# Antibody variants against a DUF2007 domain-containing protein

A phenylalanine near the C-terminus, flanked by glycine and serine, was the most distinctive residue of the site on this target, a DUF2007 domain-containing protein from the TACK group.

Target sequence: MEVILYVKRENAEKLRNILLKDEVVSKANVIFKDAETMDKEGFYIRVMGDEEQCKKAIELSKDLAEEVTGEEREKILEIMRKEDEEMLSGFSGVFR

Starting antibody Fv: VH: QVQLVQSGAEVKKPGSSVKVSCKASGGTYNYRIDMWVRQAPGQGLEYLGFILDQLGKINYNEKFKGRVTITADKSTSTAYMELSSLRSEDTAVYYCARLEFSYDYSGEYYWGQGTMVTVSS VL: DVVMTQSPLSLPVTLGQPASISCRSSQSLVNDTGNTVLSWFQQRPGQSPRRLIFKVSNRDSGVPDRFSGSGSGTDFTLKISRVEAEDVGVYYCMQSMENPYTFGQGTKLEIK

Folding the sequences together gives this model.
Amino acid sequence: MEVILYVKRENAEKLRNILLKDEVVSKANVIFKDAETMDKEGFYIRVMGDEEQCKKAIELSKDLAEEVTGEEREKILEIMRKEDEEMLSGFSGVFR
Amino acid sequence: QVQLVQSGAEVKKPGSSVKVSCKASGGTYNYRIDMWVRQAPGQGLEYLGFILDQLGKINYNEKFKGRVTITADKSTSTAYMELSSLRSEDTAVYYCARLEFSYDYSGEYYWGQGTMVTVSS
Amino acid sequence: DVVMTQSPLSLPVTLGQPASISCRSSQSLVNDTGNTVLSWFQQRPGQSPRRLIFKVSNRDSGVPDRFSGSGSGTDFTLKISRVEAEDVGVYYCMQSMENPYTFGQGTKLEIK
């Protein structure tokens, strides 16, 4: 299960600390990506985990970030998955 | 910044196993690869394998297939390398290294202090 | 396995002078995306290794600009423009094109 959040740069460090210190969310995979890839300032945050972890991440970020949905969410996920494949080829050889 | 602390030195008999831990503290904002490398006394570096737990990827040096197991525990931010069926040739310093990076493989490598494993009969 | 061959294996250098280390791979290190996956590591006496350079020529954070990397395909060079006392140690190239990742034999840099 995956959720995408968007945070402005001024709030990014605060949100990083909140998510990484939480006992539930810190056990999920949390990845920050600079939003310049979509011509926006700040960061997208991909949370990959179970339903509880993803719901908790949304709750903890309510005051600092927005959940990304719809077409924008799918575009960012497509970009990040493609980048994941490219990154792994540089370390594994097996994937390329 | 990330700091890696490895478990202490071990003296082992041939045929036994060793499990080395590597505990990380500090930032985890990016993708994380935990790589294991060893260095026999007076020798160069030898790759053992890596884990990229965030994407469910593990790779091993096939020369160690069946003897090396690499795992990670997210709740304690600790990676492990276990080497079984130890031989005297496995006497080496074992290093964990973490690469933290975003999308372009640029990033910082952090290294543990090393764990001396001595295999003697 | 990809064989990484370093030259020289021992490199005595006068303080303040340039140093050059060669690394050659038994096959191309250019992957399907056009990246050349060759890194350089430094190991100072009694210390853990440290990555200096990745993708042939990109310096890691905190690495002095007197270190530079170059090369293509199978032939690579690490250069130190002016050797300082802190540069003493063993230098390794590493390929991450094909499993298992492999290192060169190491080049021991010493001050004359």

All structures and effects were computed, and none was measured by experiment. Residues were numbered sequentially along each chain, without an antibody scheme. Each step was built on the current lead and compared with it.

## Step 1: heavy-chain F101V

Valine replaced Phe101 in CDR-H3, whose contacts were unknown because the starting antibody could not be placed reliably. Carrying F101V, the binder was predicted to attach more firmly, and it became the current lead. Val101 packed against target Met87, suggesting that a compact hydrophobic group suited this helix better than a ring.

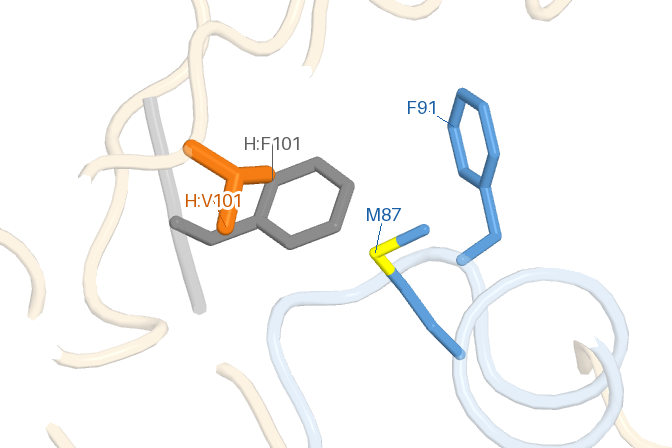
Heavy-chain F101V beside target Met87 and Phe91, with the old side chain gray, the new one orange and target residues blue. These views use one predicted model apiece and draw its polar contacts as dashes; the text counts only contacts that most of the models share.

## Step 2: heavy-chain Y31I

Isoleucine replaced CDR-H1 Tyr31, which had rested on target Ile31, Asp84 and Met87 and hydrogen-bonded to that aspartate. After Y31I, the computed affinity was lower, and tyrosine stayed. No dependable pose emerged, but a short branched chain probably could not span the surface the ring had covered.

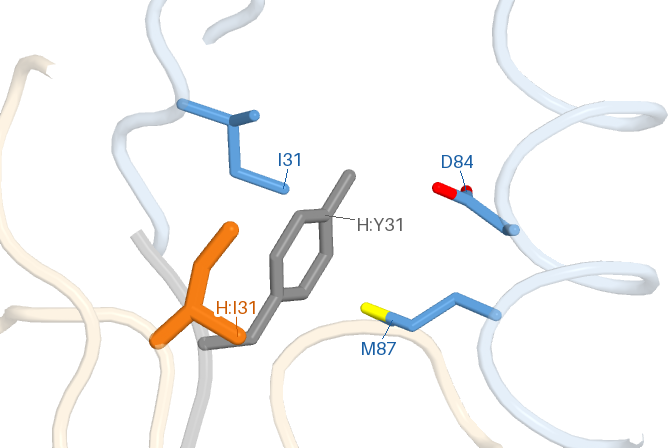
Heavy-chain Y31I, laid onto the earlier pose, with target Ile31, Asp84 and Met87.

## Step 3: heavy-chain Q54N and light-chain F54R/S96F

These replacements shortened heavy-chain Gln54 in CDR-H2, put a charge at light-chain framework Phe54 and enlarged Ser96 in CDR-L3. The glutamine had met target Asn29 through packing and a backbone hydrogen bond, the phenylalanine had grazed target Ser92, and the serine had hydrogen-bonded to the target Gly90 backbone.

According to the prediction, the set made the binder worse at holding the target, and it was dropped. Its pose was uncertain, and no single replacement could be blamed.

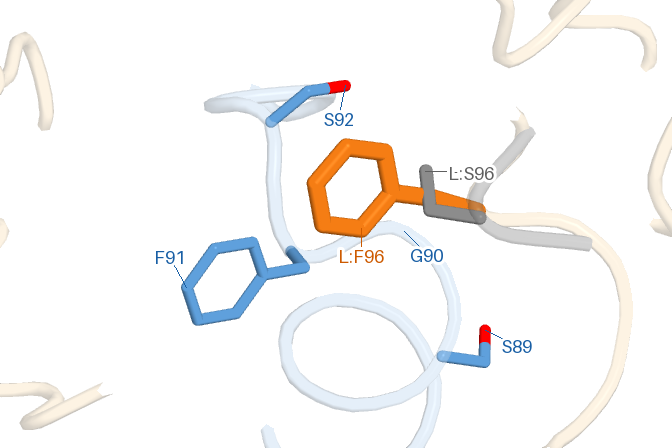
Light-chain S96F, laid onto the earlier pose, with target Ser89 through Ser92.

## Step 4: light-chain V37T

CDR-L1 Val37, which had brushed target Gly90, became threonine. On this prediction, V37T left binding about the same, and it was not kept. Thr37 skimmed target Ser89 and Ser92, while heavy-chain Gln54 stopped packing against target Asn29. A similarly shaped residue at such a marginal contact probably mattered little.

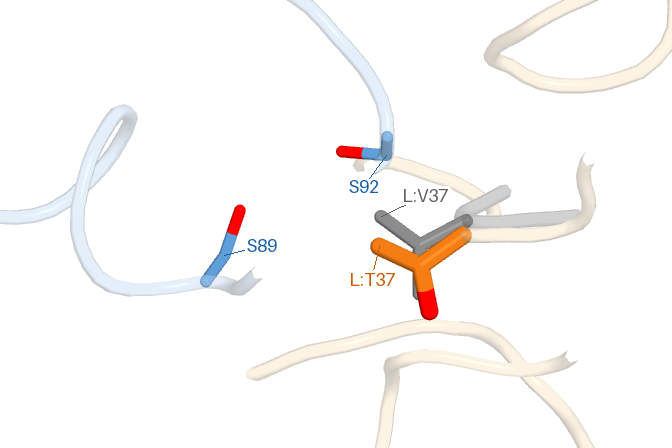
Light-chain V37T near target Ser89 and Ser92, with the old binder laid onto the new pose.

## Step 5: light-chain N35G

Glycine replaced CDR-L1 Asn35, which had only just reached target Glu86. Carrying N35G, the binder was expected to attach about as firmly, so the current lead stood. Gly35 made no lasting contact, while heavy-chain Tyr105 gained packing against target Glu83. The amide apparently contributed little.

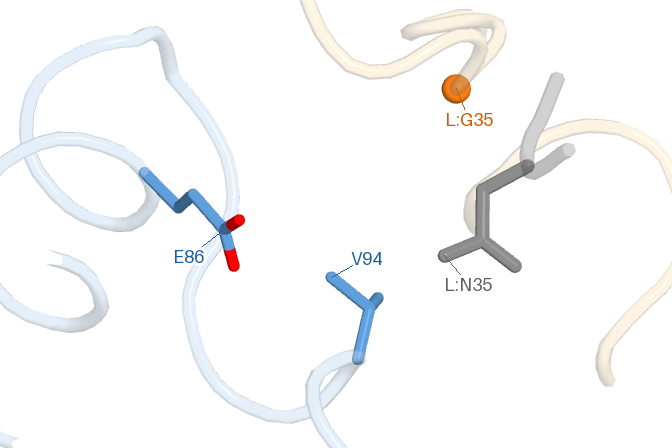
Light-chain N35G with target Glu86 and Val94.

## Step 6: light-chain T33N

CDR-L1 Thr33, which had packed against and hydrogen-bonded to target Glu86, became asparagine. After T33N, the modelled affinity was essentially unchanged, and threonine was retained. Asn33 preserved the hydrogen bond, so either polar residue seemed adequate. A new salt bridge from light-chain Lys55 to the same glutamate brought no evident advantage.

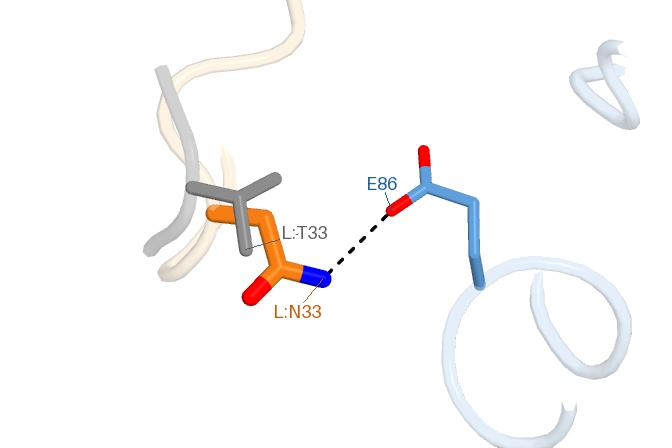
Light-chain T33N near target Glu86, with the old binder laid onto the new pose.

## Step 7: heavy-chain T28I/N30S/Y31F

These replacements all lay in CDR-H1. Thr28 had leaned on target Leu20, and Asn30 had touched target Ile31 and hydrogen-bonded to the target Phe32 backbone. Tyr31 had covered target Ile31, Asp84 and Met87, bonding to the aspartate. According to the prediction, the set made the binder far better at holding the target, and it became the current lead.

In a shifted pose, Ile28 only grazed target Leu20. Ser30 lay along the target strand, bonding through its backbone to target Asn29, hydrogen-bonding to the target Val30 backbone and packing against target Ile31. Phe31 lost the tyrosine's hydrogen bond but kept its packing and added target Asn29, which heavy-chain Gln54 no longer rested on.

Heavy-chain Tyr103 left target Phe43 for Leu20 and paired backbones with target Phe32, while heavy-chain Tyr105 reached target Ile31. A closer fit along the strand plausibly explained the gain, though this step isolated no replacement.

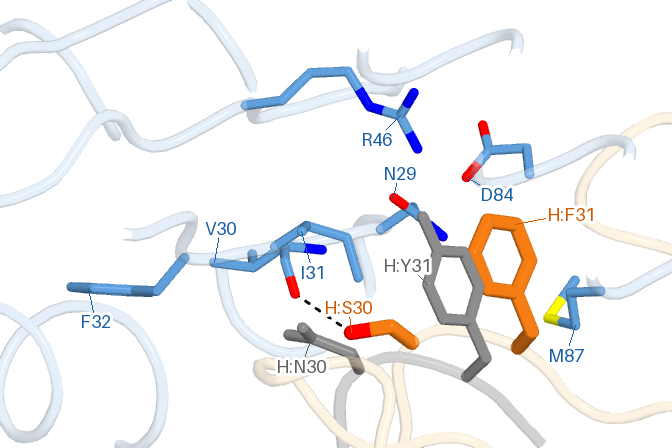
Heavy-chain N30S/Y31F with target Asn29 through Phe32, Arg46, Asp84 and Met87.

## Step 8: heavy-chain S30N

Ser30, which had engaged target Asn29, Val30 and Ile31, reverted to asparagine. On this prediction, S30N made binding far weaker, and serine stayed. Asn30 kept those contacts, but the pose moved. Heavy-chain Ile33 and Met35 lost target Phe91, and heavy-chain Val101 lost target Met87, despite new packing on target Leu88 and Phe95. Serine's small size probably let the antibody fit strand and helix together.

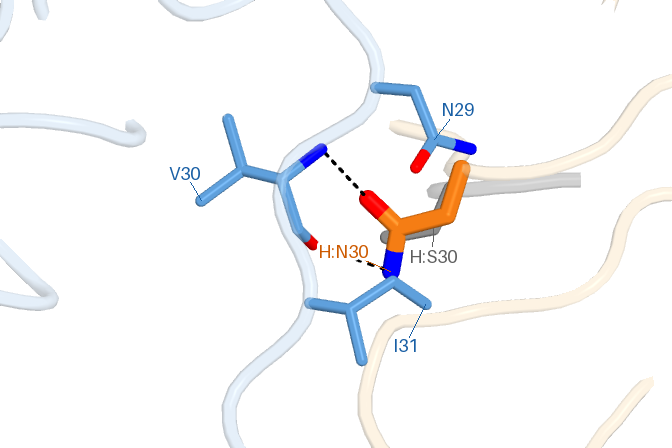
Heavy-chain S30N with target Asn29, Val30 and Ile31.

## Step 9: light-chain F54I

Framework Phe54, by then resting on target Val94, became isoleucine. Carrying F54I, the binder was predicted to attach with similar firmness, and the replacement was set aside. Ile54 settled against target Ser92 instead, suggesting that a ring was not essential here.

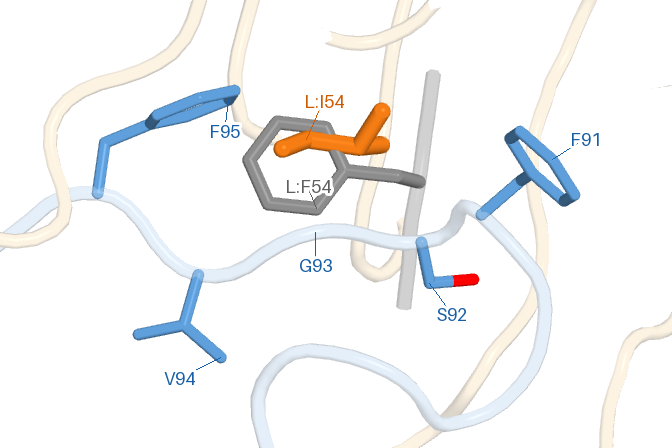
Light-chain F54I with target Phe91 through Phe95.

## Step 10: heavy-chain Y109W

Tryptophan replaced CDR-H3 Tyr109, which had lain against target Phe91. After Y109W, the computed affinity was higher, and this variant became the current lead. Trp109 packed against target Ser92. Heavy-chain Ser30 gained packing on target Asn29, while heavy-chain Ile33 lost target Phe91. The broader ring may have seated the helix better, although these exchanges did not clearly explain the gain.

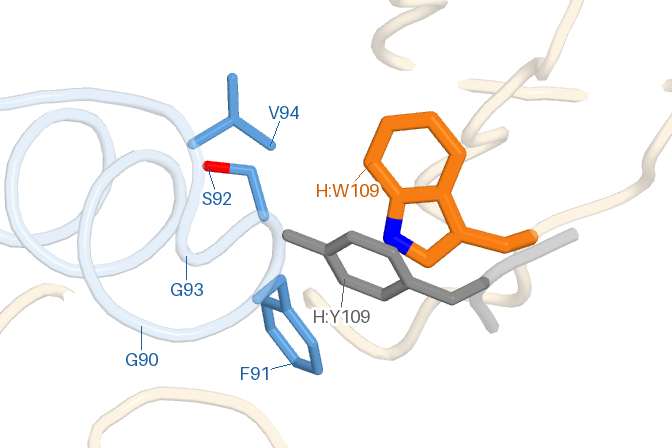
Heavy-chain Y109W with target Gly90 through Val94.

## Step 11: heavy-chain S30N

With heavy-chain Trp109 present, asparagine again replaced Ser30, which had hydrogen-bonded to target Asn29 and Val30 and packed against target Asn29 and Ile31. According to the prediction, S30N made the binder far worse at holding the target, and it was discarded.

Asn30 lost the bond to target Asn29 and the packing on target Ile31. Hydrogen bonds from heavy-chain Tyr103 to target Arg16 and from light-chain Arg51 to the target Phe91 backbone also vanished. The larger side chain again seemed to disturb distant contacts.

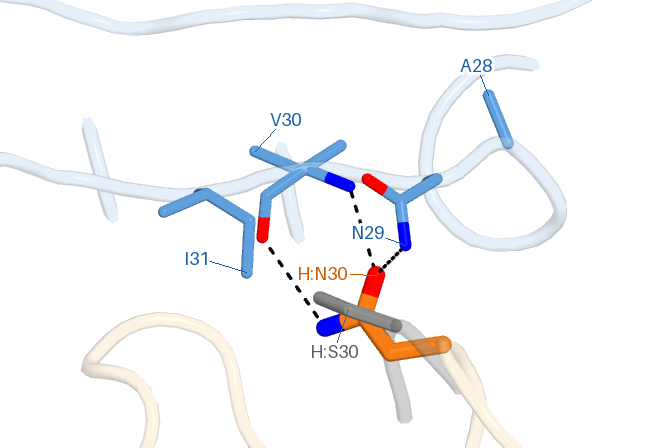
Heavy-chain S30N with target Ala28 through Ile31.

## Step 12: heavy-chain Y29W

CDR-H1 Tyr29, in faint contact with target Ser26 and Ala28, became tryptophan. On this prediction, Y29W made binding much weaker, so tyrosine remained. Trp29 found no stable partner, and heavy-chain Ser30 lost packing on target Asn29, though heavy-chain Lys74 gained some on target Lys27. The bulkier ring may have distorted the loop.

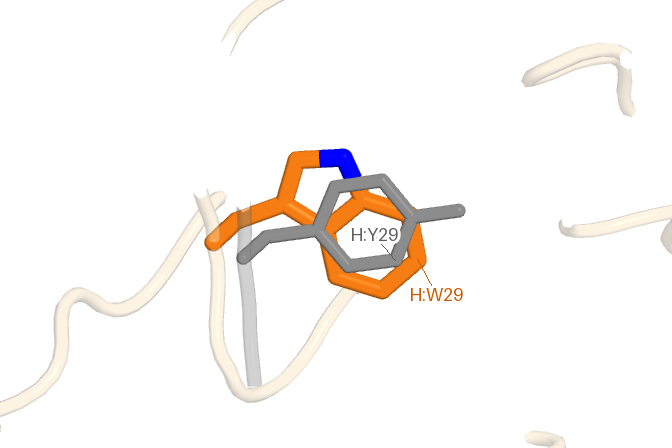
Heavy-chain Y29W, with no target residue close enough to draw.

## Step 13: heavy-chain S106D

Aspartate replaced CDR-H3 Ser106, which had no persistent target contact. Carrying S106D, the binder was expected to attach far less firmly, and the current lead stood. Asp106 also lacked a partner, but the pose shifted. Heavy-chain Ser30 lost its packing on target Asn29 and its bond to target Val30, and heavy-chain Phe31 left target Met87. New contacts with target Leu88 and Ser89 did not compensate. The charge perhaps acted indirectly by reshaping the loop.

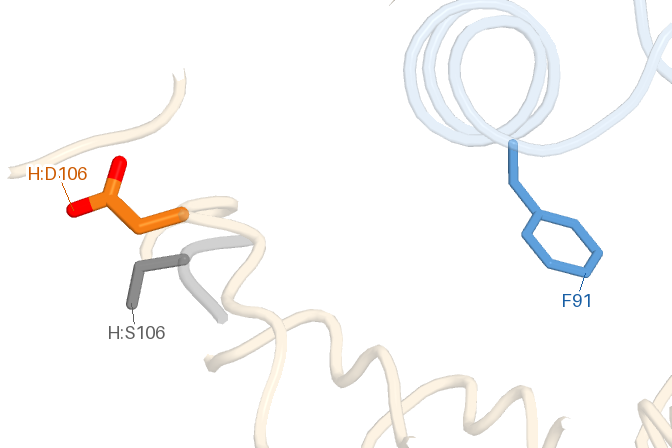
Heavy-chain S106D with target Phe91.

## Step 14: light-chain Y101M

Methionine replaced CDR-L3 Tyr101, which had packed against target Val94 and hydrogen-bonded to its backbone. After Y101M, the modelled affinity was far lower, and tyrosine was kept. In an altered pose, Met101 and heavy-chain Ile33 met target Phe91. Heavy-chain Tyr103 lost its bond to target Arg16, as did light-chain Arg51 to target Phe91. Lacking both ring and hydroxyl, methionine probably could not anchor the target's tail.

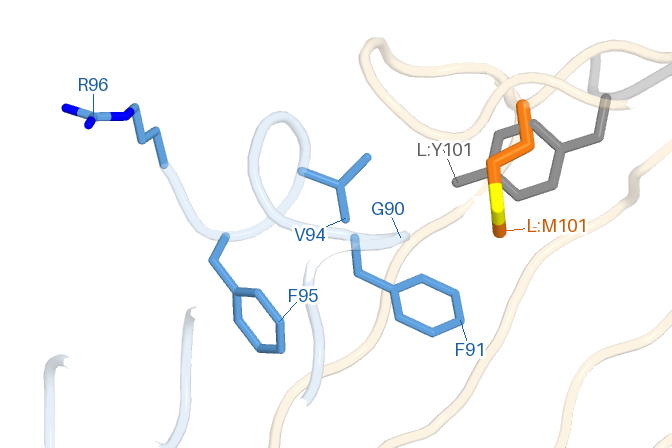
Light-chain Y101M with target Gly90, Phe91 and Val94 through Arg96.

## Step 15: heavy-chain L99V/Y103Q/G107Y

These replacements all lay in CDR-H3. Leu99 had contacted target Phe91 and Ser92, and Gly107 had brushed target Phe91. Tyr103 had packed against target Arg16, Leu20 and Phe32, hydrogen-bonding to the arginine and the phenylalanine's backbone. According to the prediction, the set made the binder worse at holding the target, and it was not adopted.

Val99 retained only target Phe91, and Gln103 met target Ile31 and the target Phe32 backbone. Tyr107 packed against target Gly90 and Phe91 and bonded to the backbone of target Met87, Ser89 and Gly90. The pose shifted, and heavy-chain Ser30 lost much of its strand contact. Those losses may have outweighed the new bonds, but individual effects could not be separated.

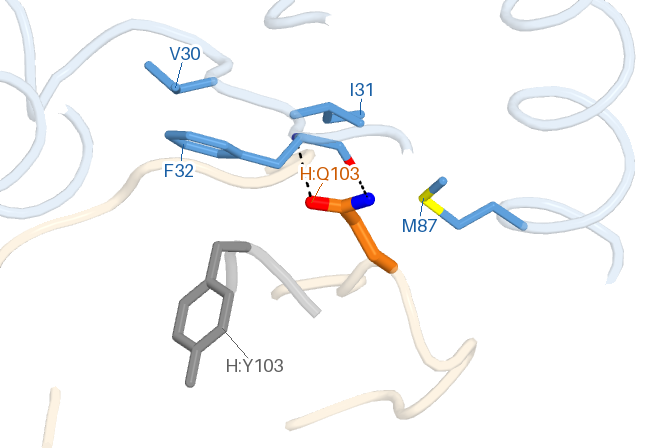
Heavy-chain Y103Q near target Val30, Ile31, Phe32 and Met87, with the old binder laid onto the new pose.

## The final lead: heavy-chain T28I/N30S/Y31F/F101V/Y109W

The step 10 variant ranked best overall, with predicted binding far better than the start's and a moderately confident interface.

Final sequence: VH: QVQLVQSGAEVKKPGSSVKVSCKASGGIYSFRIDMWVRQAPGQGLEYLGFILDQLGKINYNEKFKGRVTITADKSTSTAYMELSSLRSEDTAVYYCARLEVSYDYSGEWYWGQGTMVTVSS VL: DVVMTQSPLSLPVTLGQPASISCRSSQSLVNDTGNTVLSWFQQRPGQSPRRLIFKVSNRDSGVPDRFSGSGSGTDFTLKISRVEAEDVGVYYCMQSMENPYTFGQGTKLEIK

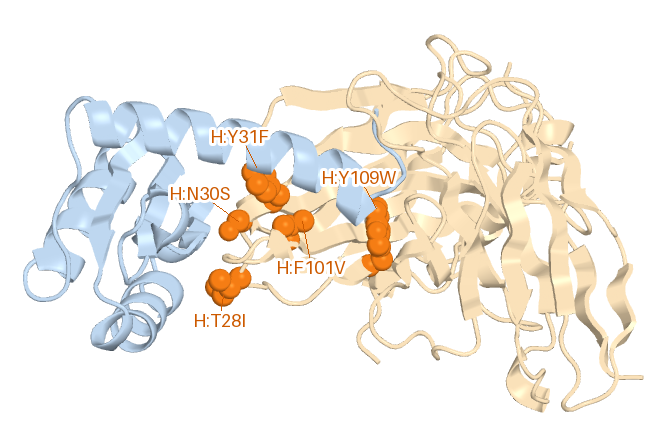
The whole final complex, with the target pale blue, the binder pale orange and side chains differing from the start as orange spheres.

## What the predictions favored

Along the target's Asn29 to Phe32 strand, the predictions favored a small serine at heavy-chain 30 and an aromatic ring at heavy-chain 31 reaching across to target Asp84 and Met87. Against the target helix, they preferred compact valine at heavy-chain 101 and broad tryptophan at heavy-chain 109.

In the final model, heavy-chain Tyr103 held target Arg16, Leu20 and Phe32, heavy-chain Tyr105 bridged strand and helix, and heavy-chain Leu99 and light-chain Arg51 engaged target Phe91 and Ser92. None of these was varied alone. The target's tail favored tyrosine at light-chain 101, accompanied by heavy-chain Phe50 on target Phe95 and a salt bridge from light-chain Glu98 to target Arg96.

Light-chain positions 33, 35, 37 and 54 tolerated the single replacements tried. The predictions argued against methionine at light-chain 101 and, on the heavy chain, against tryptophan at 29, asparagine at 30, isoleucine at 31, phenylalanine at 101 and aspartate at 106.